The site on this bacterial 4'-phosphopantetheinyl transferase domain-containing protein posed a problem of mixed chemistry. Its largely helical surface set lysines and asparagines among a few hydrophobic side chains, so an antibody had to accommodate positive charge, satisfy polar groups and cover exposed carbon all at once. Computation, rather than measurement, supplied every structure and binding effect described here.

Target sequence: MEILGVGTDIEIINSFRAKPYDGHKVLYNKIFSKAEISYCLNKNDSYASFAGKFCAKEAVIKAFKHTNLFDIISVEIINNANGEPEAFTNGNKLHCFLSISHTNDQALAFCVAYA

Starting antibody Fv: VH: EVQLQESGPSLVKPSQTLSLTCSVTGDSITDYFWSWIRKFPGNKLEYMGYINTAGSAYYHPSLKSRISITRDTSKNQYYLQLNSVTTEDTATYYCARDDDPYWGQGTSVTVSS VL: DIVLTQSPATLSVTPGDSVSLSCRASQSIDRVLHWYQQKSHESPRLLIKYANKLESGIPSRFSGSGSGTDFTLSINSVETEDFGMYFCQQGYYNPWTFGGGTKLEIK

Predicted complex (target, then binder):
């Protein structure tokens, strides 16, 4: 297995709470896909989930910067049946390992792209 | 006030391409997700697909080989193209804004020779 | 595809009755279930988002409940304007799907 890149990102969750979805839909629609928004709004702490998804998208972009094809909206983070995050672009699963964690105050994600 | 209006032919022959336009006023089409939904005779609804804020489209898997959703941001319009239609594509077609759903009035399309 | 089964197919009631409409999903969709009303010759109108969130401008006699696979739309004291079709729609799994509908009609 060849590692093609690594990426990480960390975000303050309160940055997302300060700009809630209902008052900032245009901002969220330019960052998150419909599926990501639906997933996060369904969670008990929506903004921890939004921060986690944002971190994951940024980590993926950093891990795949050798492709130059990614902006944040084009990367989609979808949880599988086991609740594990997976990254997609245009419906195609990306070859990477992806992990998301958060505390009460911060979210972080780590991505390893592989061949 | 957000308004959506479908336009296009009411009759299309089998094997031809169905082309519909949704004209949007009150919002910029680059700020929201915009969808096409159809209602078959017998009141069955099918979500056909949508276009995101960057102009990328996502389709129902059963339609993926023959559907296209595109937009023209200068006209604030988005479009449905459905190739190789059959009589089973006869339906009322709606355009809609997905997040805070505003629907058009619907346009009835019959596929018949 | 996630199949949404709505029951009953038809519900005949007198104005003033309280009713419940059922939507059952073929597998868990958590709370990502939306309810629409469609009257004859009109576009669908969103009533409830995420199982229980009433949309702005929708009368408070409408309410929703449920999560997982079993969902209910309730109408407390049906009014004559409420007769028509009711559809559930899931947004949890692609492709997004609709139920077959329940017709609410005057008895």
């Amino acid at each position: 297995m060849e590692i093609l890149g690594v990426g990480t990102d960390i975000e303050i969750i309160n940055s997302f709470r300060a700009k809630p979805y209902d008052g900032h839909k245009v901002l969220y629609n330019k960052i998150f896909s419909k599926a990501e928004i639906s997933y996060c709004l369904n969670k008990n702490d929506s903004y921890a989930s939004f921060a986690g998804k944002f971190c994951a998208k940024e980590a993926v972009i950093k891990a795949f910067k050798h492709t130059n094809l990614f902006d944040i909206i084009s990367v989609e983070i979808i949880n599988n049946a086991n609740g594990e995050p997976e990254a997609f672009t245009n419906g195609n699963k990306l070859h990477c390992f992806l992990s998301i964690s958060h505390t009460n105050d911060q979210a972080l994600a780590f991505c390893v792209a592989y061949a | 006030e957000v308004q959506l209006q479908e336009s296009g032919p009411s009759l299309v022959k089998p094997s031809q391409t169905l082309s519909l336009t949704c004209s949007v006023t009150g919002d910029s089409i680059t700020d929201y997700f915009w969808s096409w939904i159809r209602k078959f005779p017998g009141n069955k609804l099918e979500y056909m697909g949508y276009i995101n804020t960057a102009g990328s489209a996502y389709y129902h898997p059963s339609l993926k080989s023959r559907i296209s959703i595109t937009r023209d941001t200068s006209k604030n319009q988005y479009y449905l193209q459905l190739n190789s239609v059959t009589t089973e594509d006869t339906a009322t077609y709606y355009c809609a804004r997905d997040d805070d759903p505003y629907w058009g009035q619907g346009t009835s399309v019959t596929v018949s020779s | 595809d996630i199949v949404l089964t709505q029951s009953p197919a038809t519900l005949s009631v007198t104005p003033g009755d309280s009713v419940s409409l059922s939507c059952r999903a073929s597998q868990s969709i958590d709370r990502v279930l939306h309810w629409y009303q469609q009257k004859s010759h009109e576009s669908p109108r969103l009533l409830i988002k995420y199982a229980n969130k009433l949309e702005s401008g929708i009368p408070s006699r409408f309410s929703g409940s449920g999560s997982g696979t079993d969902f209910t739309l309730s109408i407390n004291s049906v009014e004559t304007e409420d007769f028509g079709m009711y559809f559930c729609q899931q947004g949890y799994y692609n492709p997004w799907t609709f139920g077959g509908g329940t017709k609410l009609e005057i008895k």

H: and L: mark the antibody's heavy and light chains, each numbered sequentially, and residues without a prefix belong to the target. In the starting model, the heavy chain faced the stretch from Lys25 to Ile37, while the light chain reached Lys34, Leu41 and Asn42. A script chose the swaps, and each round was compared with the best design so far, called the reference.

## Round 1: H:T53Y and L:Y92L

This pair gave a large predicted loss, with no reliable pose. In CDR-H2, H:Thr53 had hydrogen-bonded to the backbone of Asn29 and rested against Asn29 and Lys30, whereas L:Tyr92 had no lasting target contact. Tyrosine may have been too long to replace threonine's close-held hydroxyl, though the swaps were not separated.

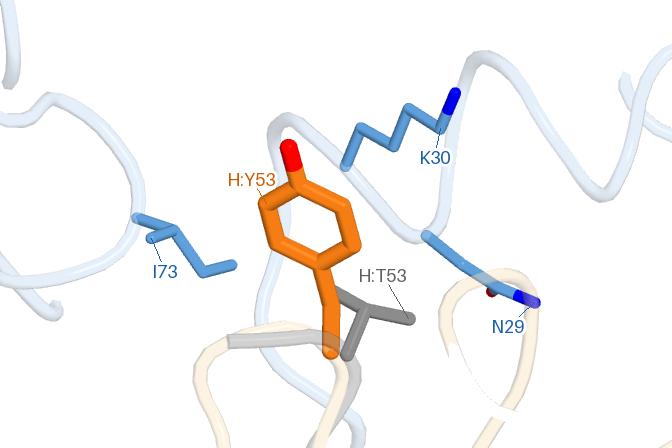
H:T53Y near Asn29, Lys30 and Ile73, with the old side chain gray, the new one orange and target residues blue. The close-ups each come from a single predicted structure, whose polar contacts are dashed; the text counts only contacts that most of the models share.

## Round 2: H:D98Y and L:Y50L

The variant scored far below the reference and could not be placed with confidence. H:Asp98 in CDR-H3 had lain against Lys34, and L:Tyr50 in CDR-L2 against Leu41. Removing an acid beside a lysine or a ring beside a leucine could each have been costly.

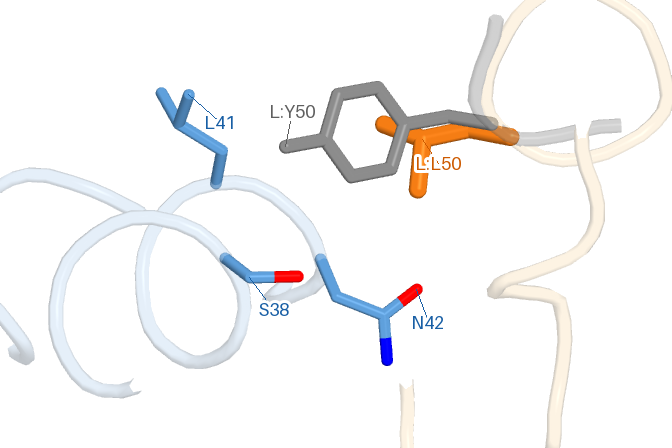
L:Y50L laid onto the earlier pose, beside Ser38, Leu41 and Asn42.

## Round 3: L:R31K and L:W96Y

Together these were predicted to be beneficial, and both entered the reference. In CDR-L1, L:Arg31 had hydrogen-bonded to the Asn42 backbone, while lysine only grazed that residue. In CDR-L3, L:Tyr96 packed against Lys34 as tryptophan had. H:Asp99 lost its packing and salt bridge with Lys25, and L:Lys49 came near that like charge, so the contacts did not explain the gain.

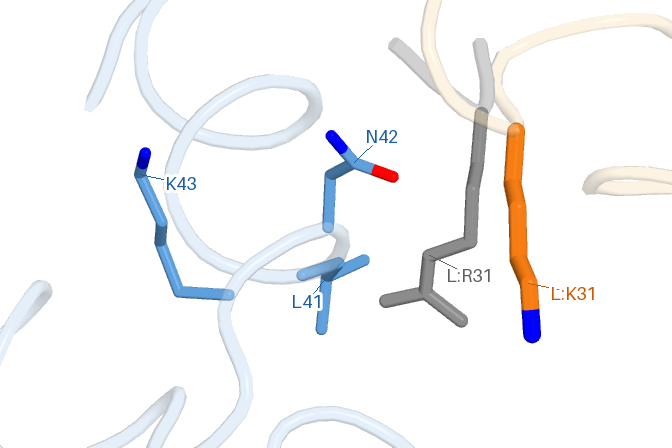
L:R31K beside Leu41, Asn42 and Lys43.

## Round 4: H:F33M and L:D30S

A large predicted loss followed, and the pose became uncertain. H:Phe33 in CDR-H1 had covered Asn29, Ser33, Lys34 and Ile37, and L:Asp30 had packed against and hydrogen-bonded to Asn42. Flexible methionine lacks a flat ring face and serine has less reach than aspartate, so either may have contributed.

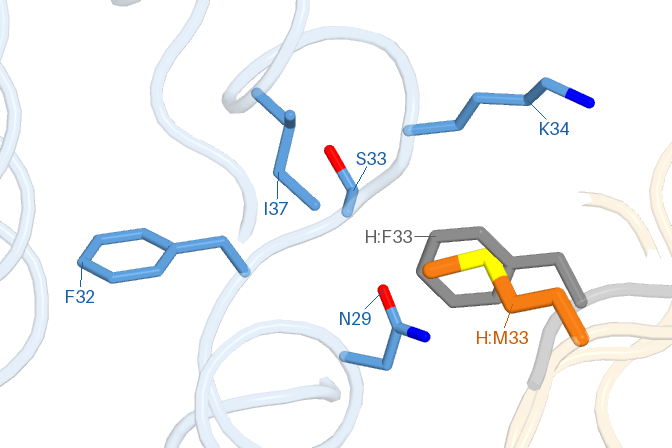
H:F33M among Asn29, Phe32, Ser33, Lys34 and Ile37.

## Round 5: H:F33V and H:D100L

This design was predicted to bind far more weakly, without a dependable pose. Valine was probably too small to span the patch under H:Phe33, but leucine also removed the charge with which H:Asp100 had formed a salt bridge to Lys25.

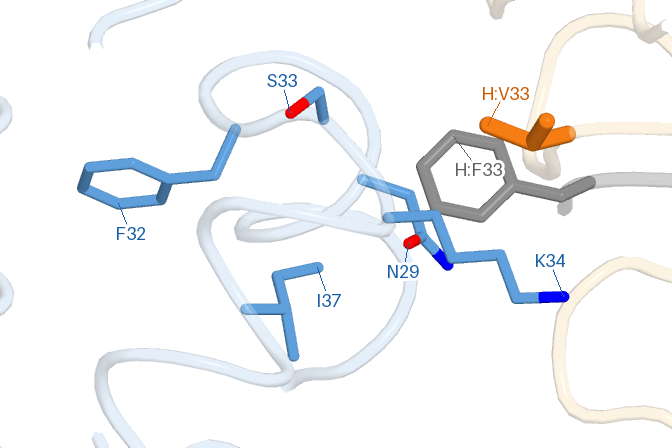
H:F33V among Asn29, Phe32, Ser33, Lys34 and Ile37.

## Round 6: L:Y96E

The swap was predicted to be neutral and was not kept. Glutamate replaced ring packing on Lys34 with a salt bridge. H:Tyr47 gained a hydrogen bond to that lysine, while H:Arg97 approached the like-charged Lys25. A lysine offers both a carbon stem and a charged tip, and engaging either seemed to serve about equally here.

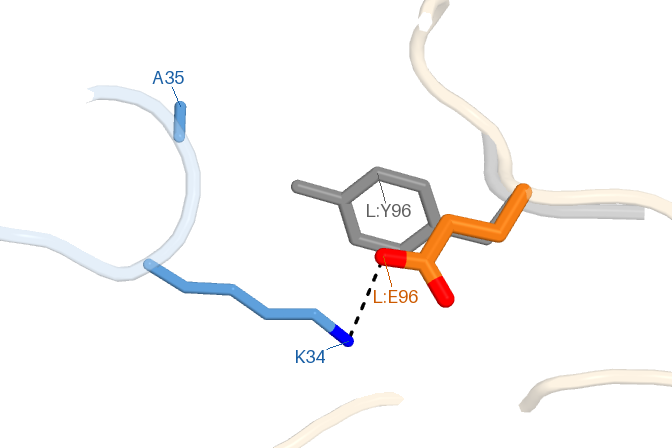
L:Y96E beside Lys34 and Ala35.

## Round 7: H:N52E and L:Y96W

The pair scored below the reference. H:Asn52 had only brushed Ile73; glutamate packed against Ser33 but sat near Glu76, where repulsion was plausible. The restored tryptophan still lay on Lys34. H:Thr53 lost contact with Lys30, and H:Asp100 gained packing on Lys25. Undoing part of round 3 may also have mattered.

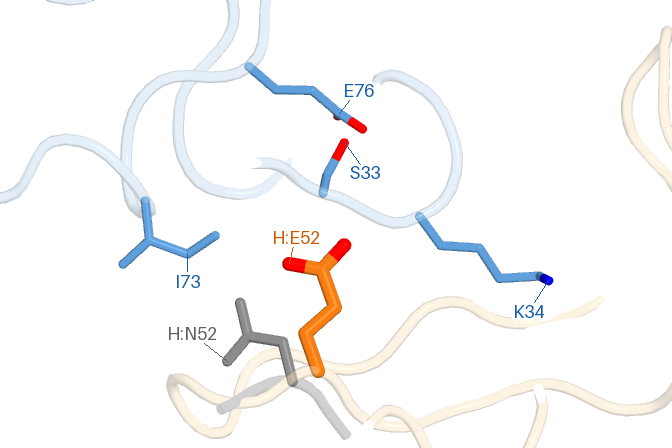
H:N52E near Ser33, Lys34, Ile73 and Glu76.

## Round 8: L:Y50N

Alone, this swap was predicted to be deleterious. Tyrosine had covered Leu41, but the small, polar asparagine lay against Asn42 instead. L:Asp30 lost its hydrogen bond to Asn42, H:Phe33 left Ile37, H:Tyr50 left Lys34, and H:Arg97 neared Lys25. The ring on Leu41 probably helped to seat both chains.

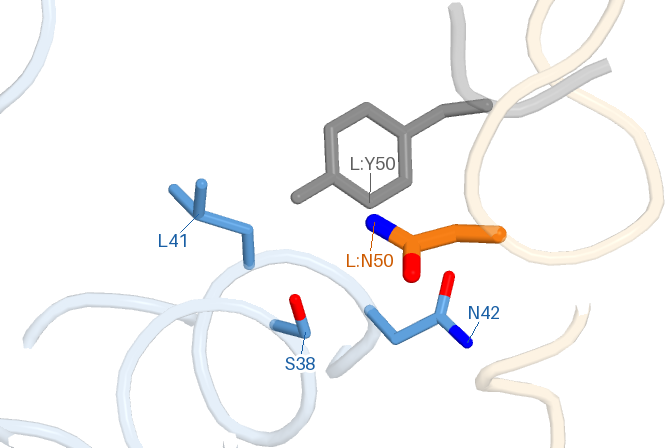
L:Y50N beside Ser38, Leu41 and Asn42.

## Round 9: L:K31S

The variant scored level with the reference, which stayed unchanged. Serine, like lysine, made only glancing contact with Asn42, although L:Asp30 stopped packing there. The lysine's length and charge apparently added little.

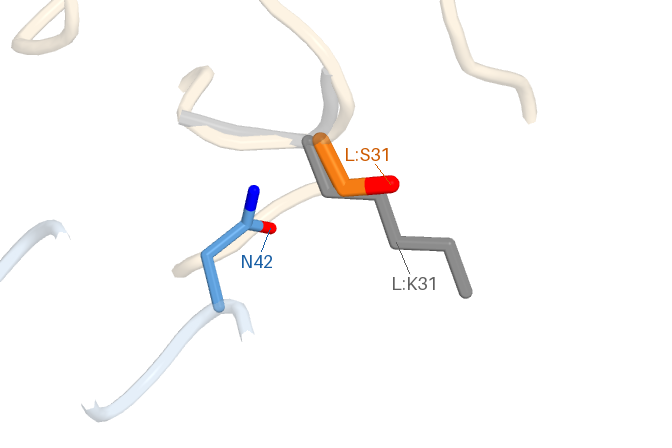
L:K31S beside Asn42.

## Round 10: L:Y93G

This swap brought a predicted gain and was carried forward. Neither tyrosine nor glycine at this CDR-L3 position touched the target consistently. Elsewhere, the backbone of H:Asp99 gained a hydrogen bond to Lys25, and that of H:Asp31 lost one to Asn29. Glycine's flexibility may have let the loops settle differently, but no direct contact accounted for the result.

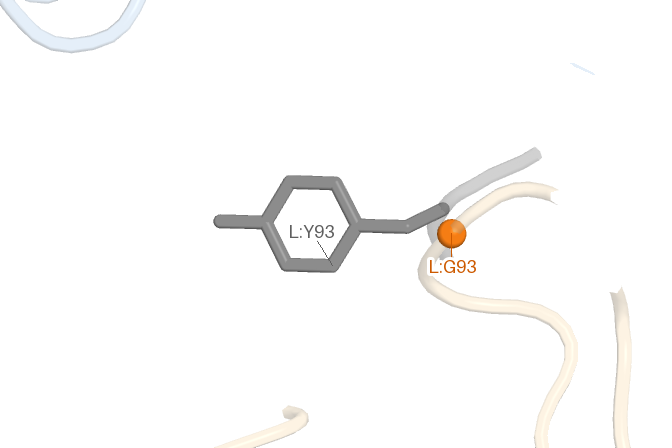
L:Y93G, with no target residue close enough to be drawn.

## Round 11: H:T53Y and H:D99W

The combination scored far below the reference and yielded no trustworthy pose. Besides giving up the threonine's hold on Asn29 and Lys30, it replaced H:Asp99, which had hydrogen-bonded to Tyr21 and, through its backbone, to Lys25. Either bulky ring could have crowded a close polar contact.

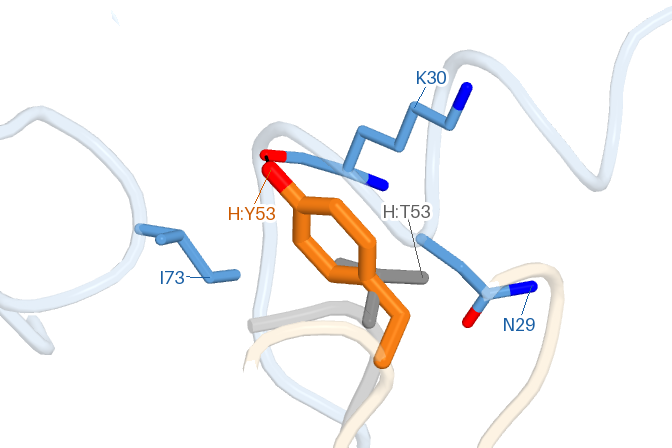
H:T53Y near Asn29, Lys30 and Ile73.

## Round 12: H:D31N and H:T53Y

These swaps were predicted to be strongly deleterious, leaving the pose unresolved. H:Asp31 had packed against Val26 and formed a salt bridge with Lys30, which neutral asparagine cannot do. H:T53Y had now accompanied large predicted losses with different partners, making it a likely contributor, though it was never tested alone.

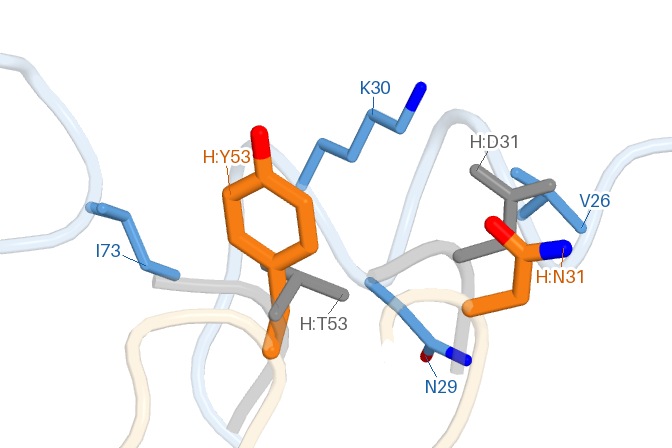
H:T53Y and H:D31N near Val26, Asn29, Lys30 and Ile73.

## Round 13: L:K31N

The variant was predicted to bind much more weakly. L:Lys31 had by now been hydrogen-bonding to Asn42 through its backbone, and asparagine bonded through its side chain instead. L:Val32 lost its packing on Asn42, while H:Asp31 regained its backbone bond to Asn29. Since serine had been tolerated, lost charge was an unlikely cause. Altered local geometry was possible, but the size of the loss remained unexplained.

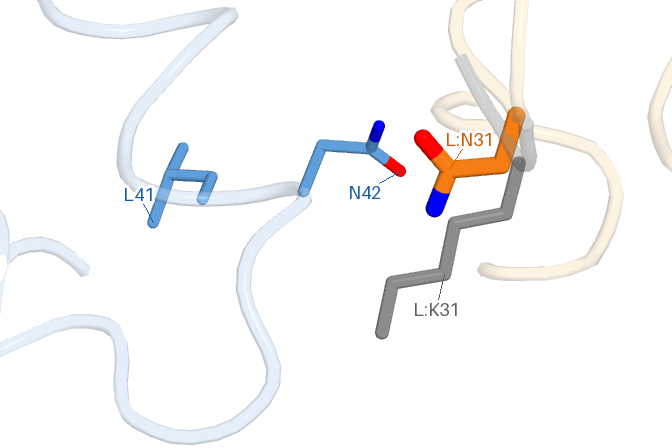
L:K31N beside Leu41 and Asn42.

## Round 14: H:N52A and L:D30N

The result was a large predicted loss. Alanine gave up the slight contact of H:Asn52 with Ile73, and L:Asn30 scarcely reached Asn42, to which aspartate had hydrogen-bonded. H:Thr53 left Lys30 and L:Tyr50 left Ser38, although H:Asp31 recovered its backbone bond to Asn29. A carboxylate accepts hydrogen bonds more strongly than an amide, which may have mattered, but neither swap was isolated.

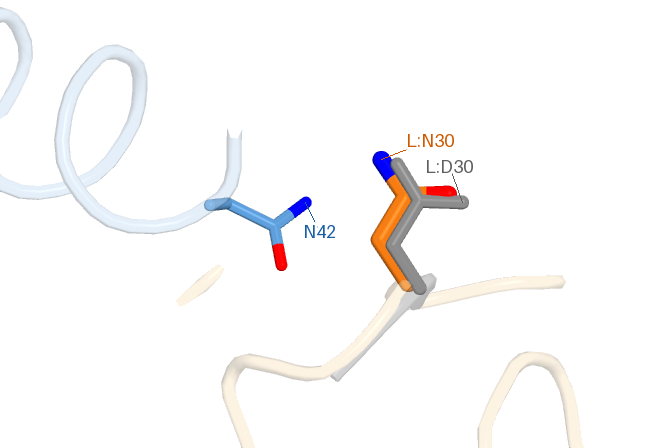
L:D30N beside Asn42.

## Round 15: H:T53D and L:Y50D

This design fell far below the reference in score, and its placement was unreliable. H:Thr53 lost the hydroxyl suited to bonding with the Asn29 backbone, and a short acid replaced the L:Tyr50 ring over Ser38 and Leu41. Negative charge may suit neither spot, despite the lysines on this surface.

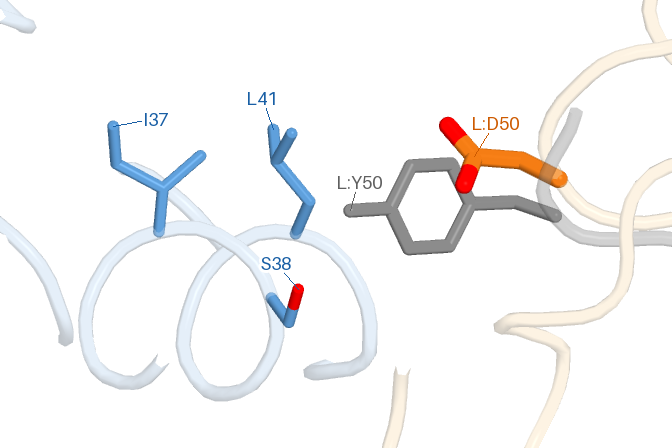
L:Y50D laid onto the earlier pose, beside Ile37, Ser38 and Leu41.

## Round 16: H:Y32R and L:K31Y

The pair was predicted to bind more tightly and became the reference. In CDR-H1, H:Arg32 preserved tyrosine's packing on Lys25 and Val26 and added a hydrogen bond to Asn29, despite bringing positive charge near Lys25. L:Tyr31 kept the backbone bond to Asn42. H:Asp99 gained packing on Tyr21, while H:Phe33 left Ile37 and H:Asp100 lost its salt bridge to Lys25. Arginine's long stem and hydrogen-bonding tip offered a plausible explanation, but the credit belonged to the pair.

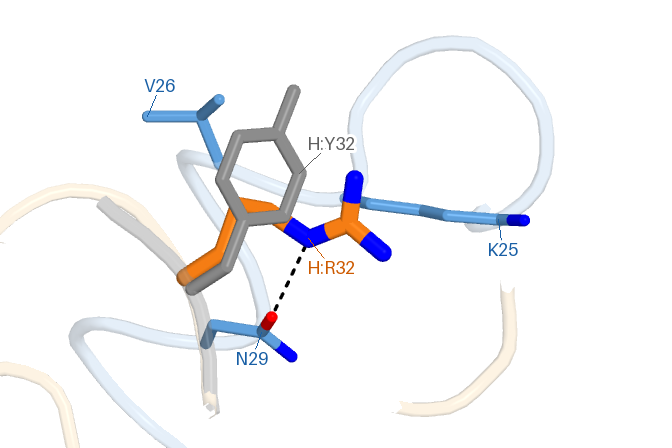
H:Y32R beside Lys25, Val26 and Asn29.

## Round 17: H:F33L and H:Y58E

A predicted loss resulted. Leucine retained the contacts of H:Phe33 with Asn29 and Lys34 but not Ser33, and H:Tyr50 lost its hydrogen bond to the Lys34 backbone. H:Tyr58 in CDR-H2 had lightly touched Glu76, whereas glutamate made no stable contact. Reduced coverage or an acid near Glu76 could have been responsible.

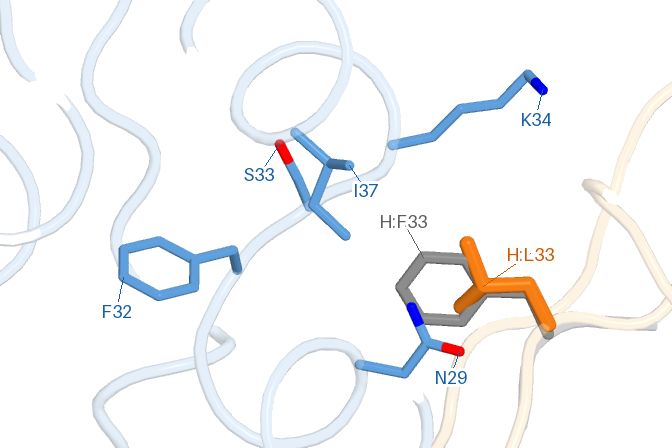
H:F33L among Asn29, Phe32, Ser33, Lys34 and Ile37.

## What this target wants

The best design came from round 16 and differed from the start by H:Y32R, L:R31Y, L:Y93G and L:W96Y. It scored far above the starting antibody, with a confidently modelled interface.

Final sequence: VH: EVQLQESGPSLVKPSQTLSLTCSVTGDSITDRFWSWIRKFPGNKLEYMGYINTAGSAYYHPSLKSRISITRDTSKNQYYLQLNSVTTEDTATYYCARDDDPYWGQGTSVTVSS VL: DIVLTQSPATLSVTPGDSVSLSCRASQSIDYVLHWYQQKSHESPRLLIKYANKLESGIPSRFSGSGSGTDFTLSINSVETEDFGMYFCQQGYGNPYTFGGGTKLEIK

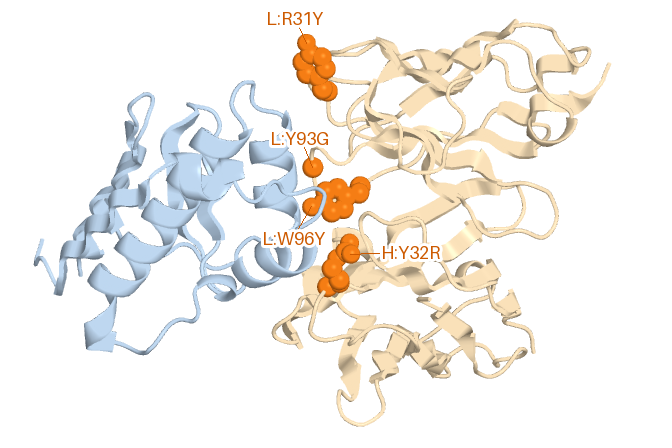
The final complex, with the target pale blue, the binder pale orange and side chains that differ from the start as orange spheres.

The predictions favored aromatic cover at H:Phe33, over Asn29, Ser33 and Lys34, and at L:Tyr50, over Ser38 and Leu41. Lys34 sat among H:Tyr47, H:Tyr50, H:Asp98 and L:Tyr96, with glutamate an equal alternative at the last position in an earlier reference. Small polar side chains held specific partners: H:Thr53 at the Asn29 backbone, H:Asp31 at Lys30, H:Asp99 at Tyr21 and L:Asp30 at Asn42. Evidence for these came from paired swaps and was therefore less certain.

The favored design also had a long hydrogen-bond donor at H:32, glycine at L:93 and tyrosine at L:31, where the backbone made the contact with Asn42. The predictions argued against asparagine at L:31 and against shrinking L:Tyr50. More tentatively, they disfavored replacing the H:Phe33 ring, putting bulk or charge at H:53, neutralizing the interface aspartates and placing acids near Glu76.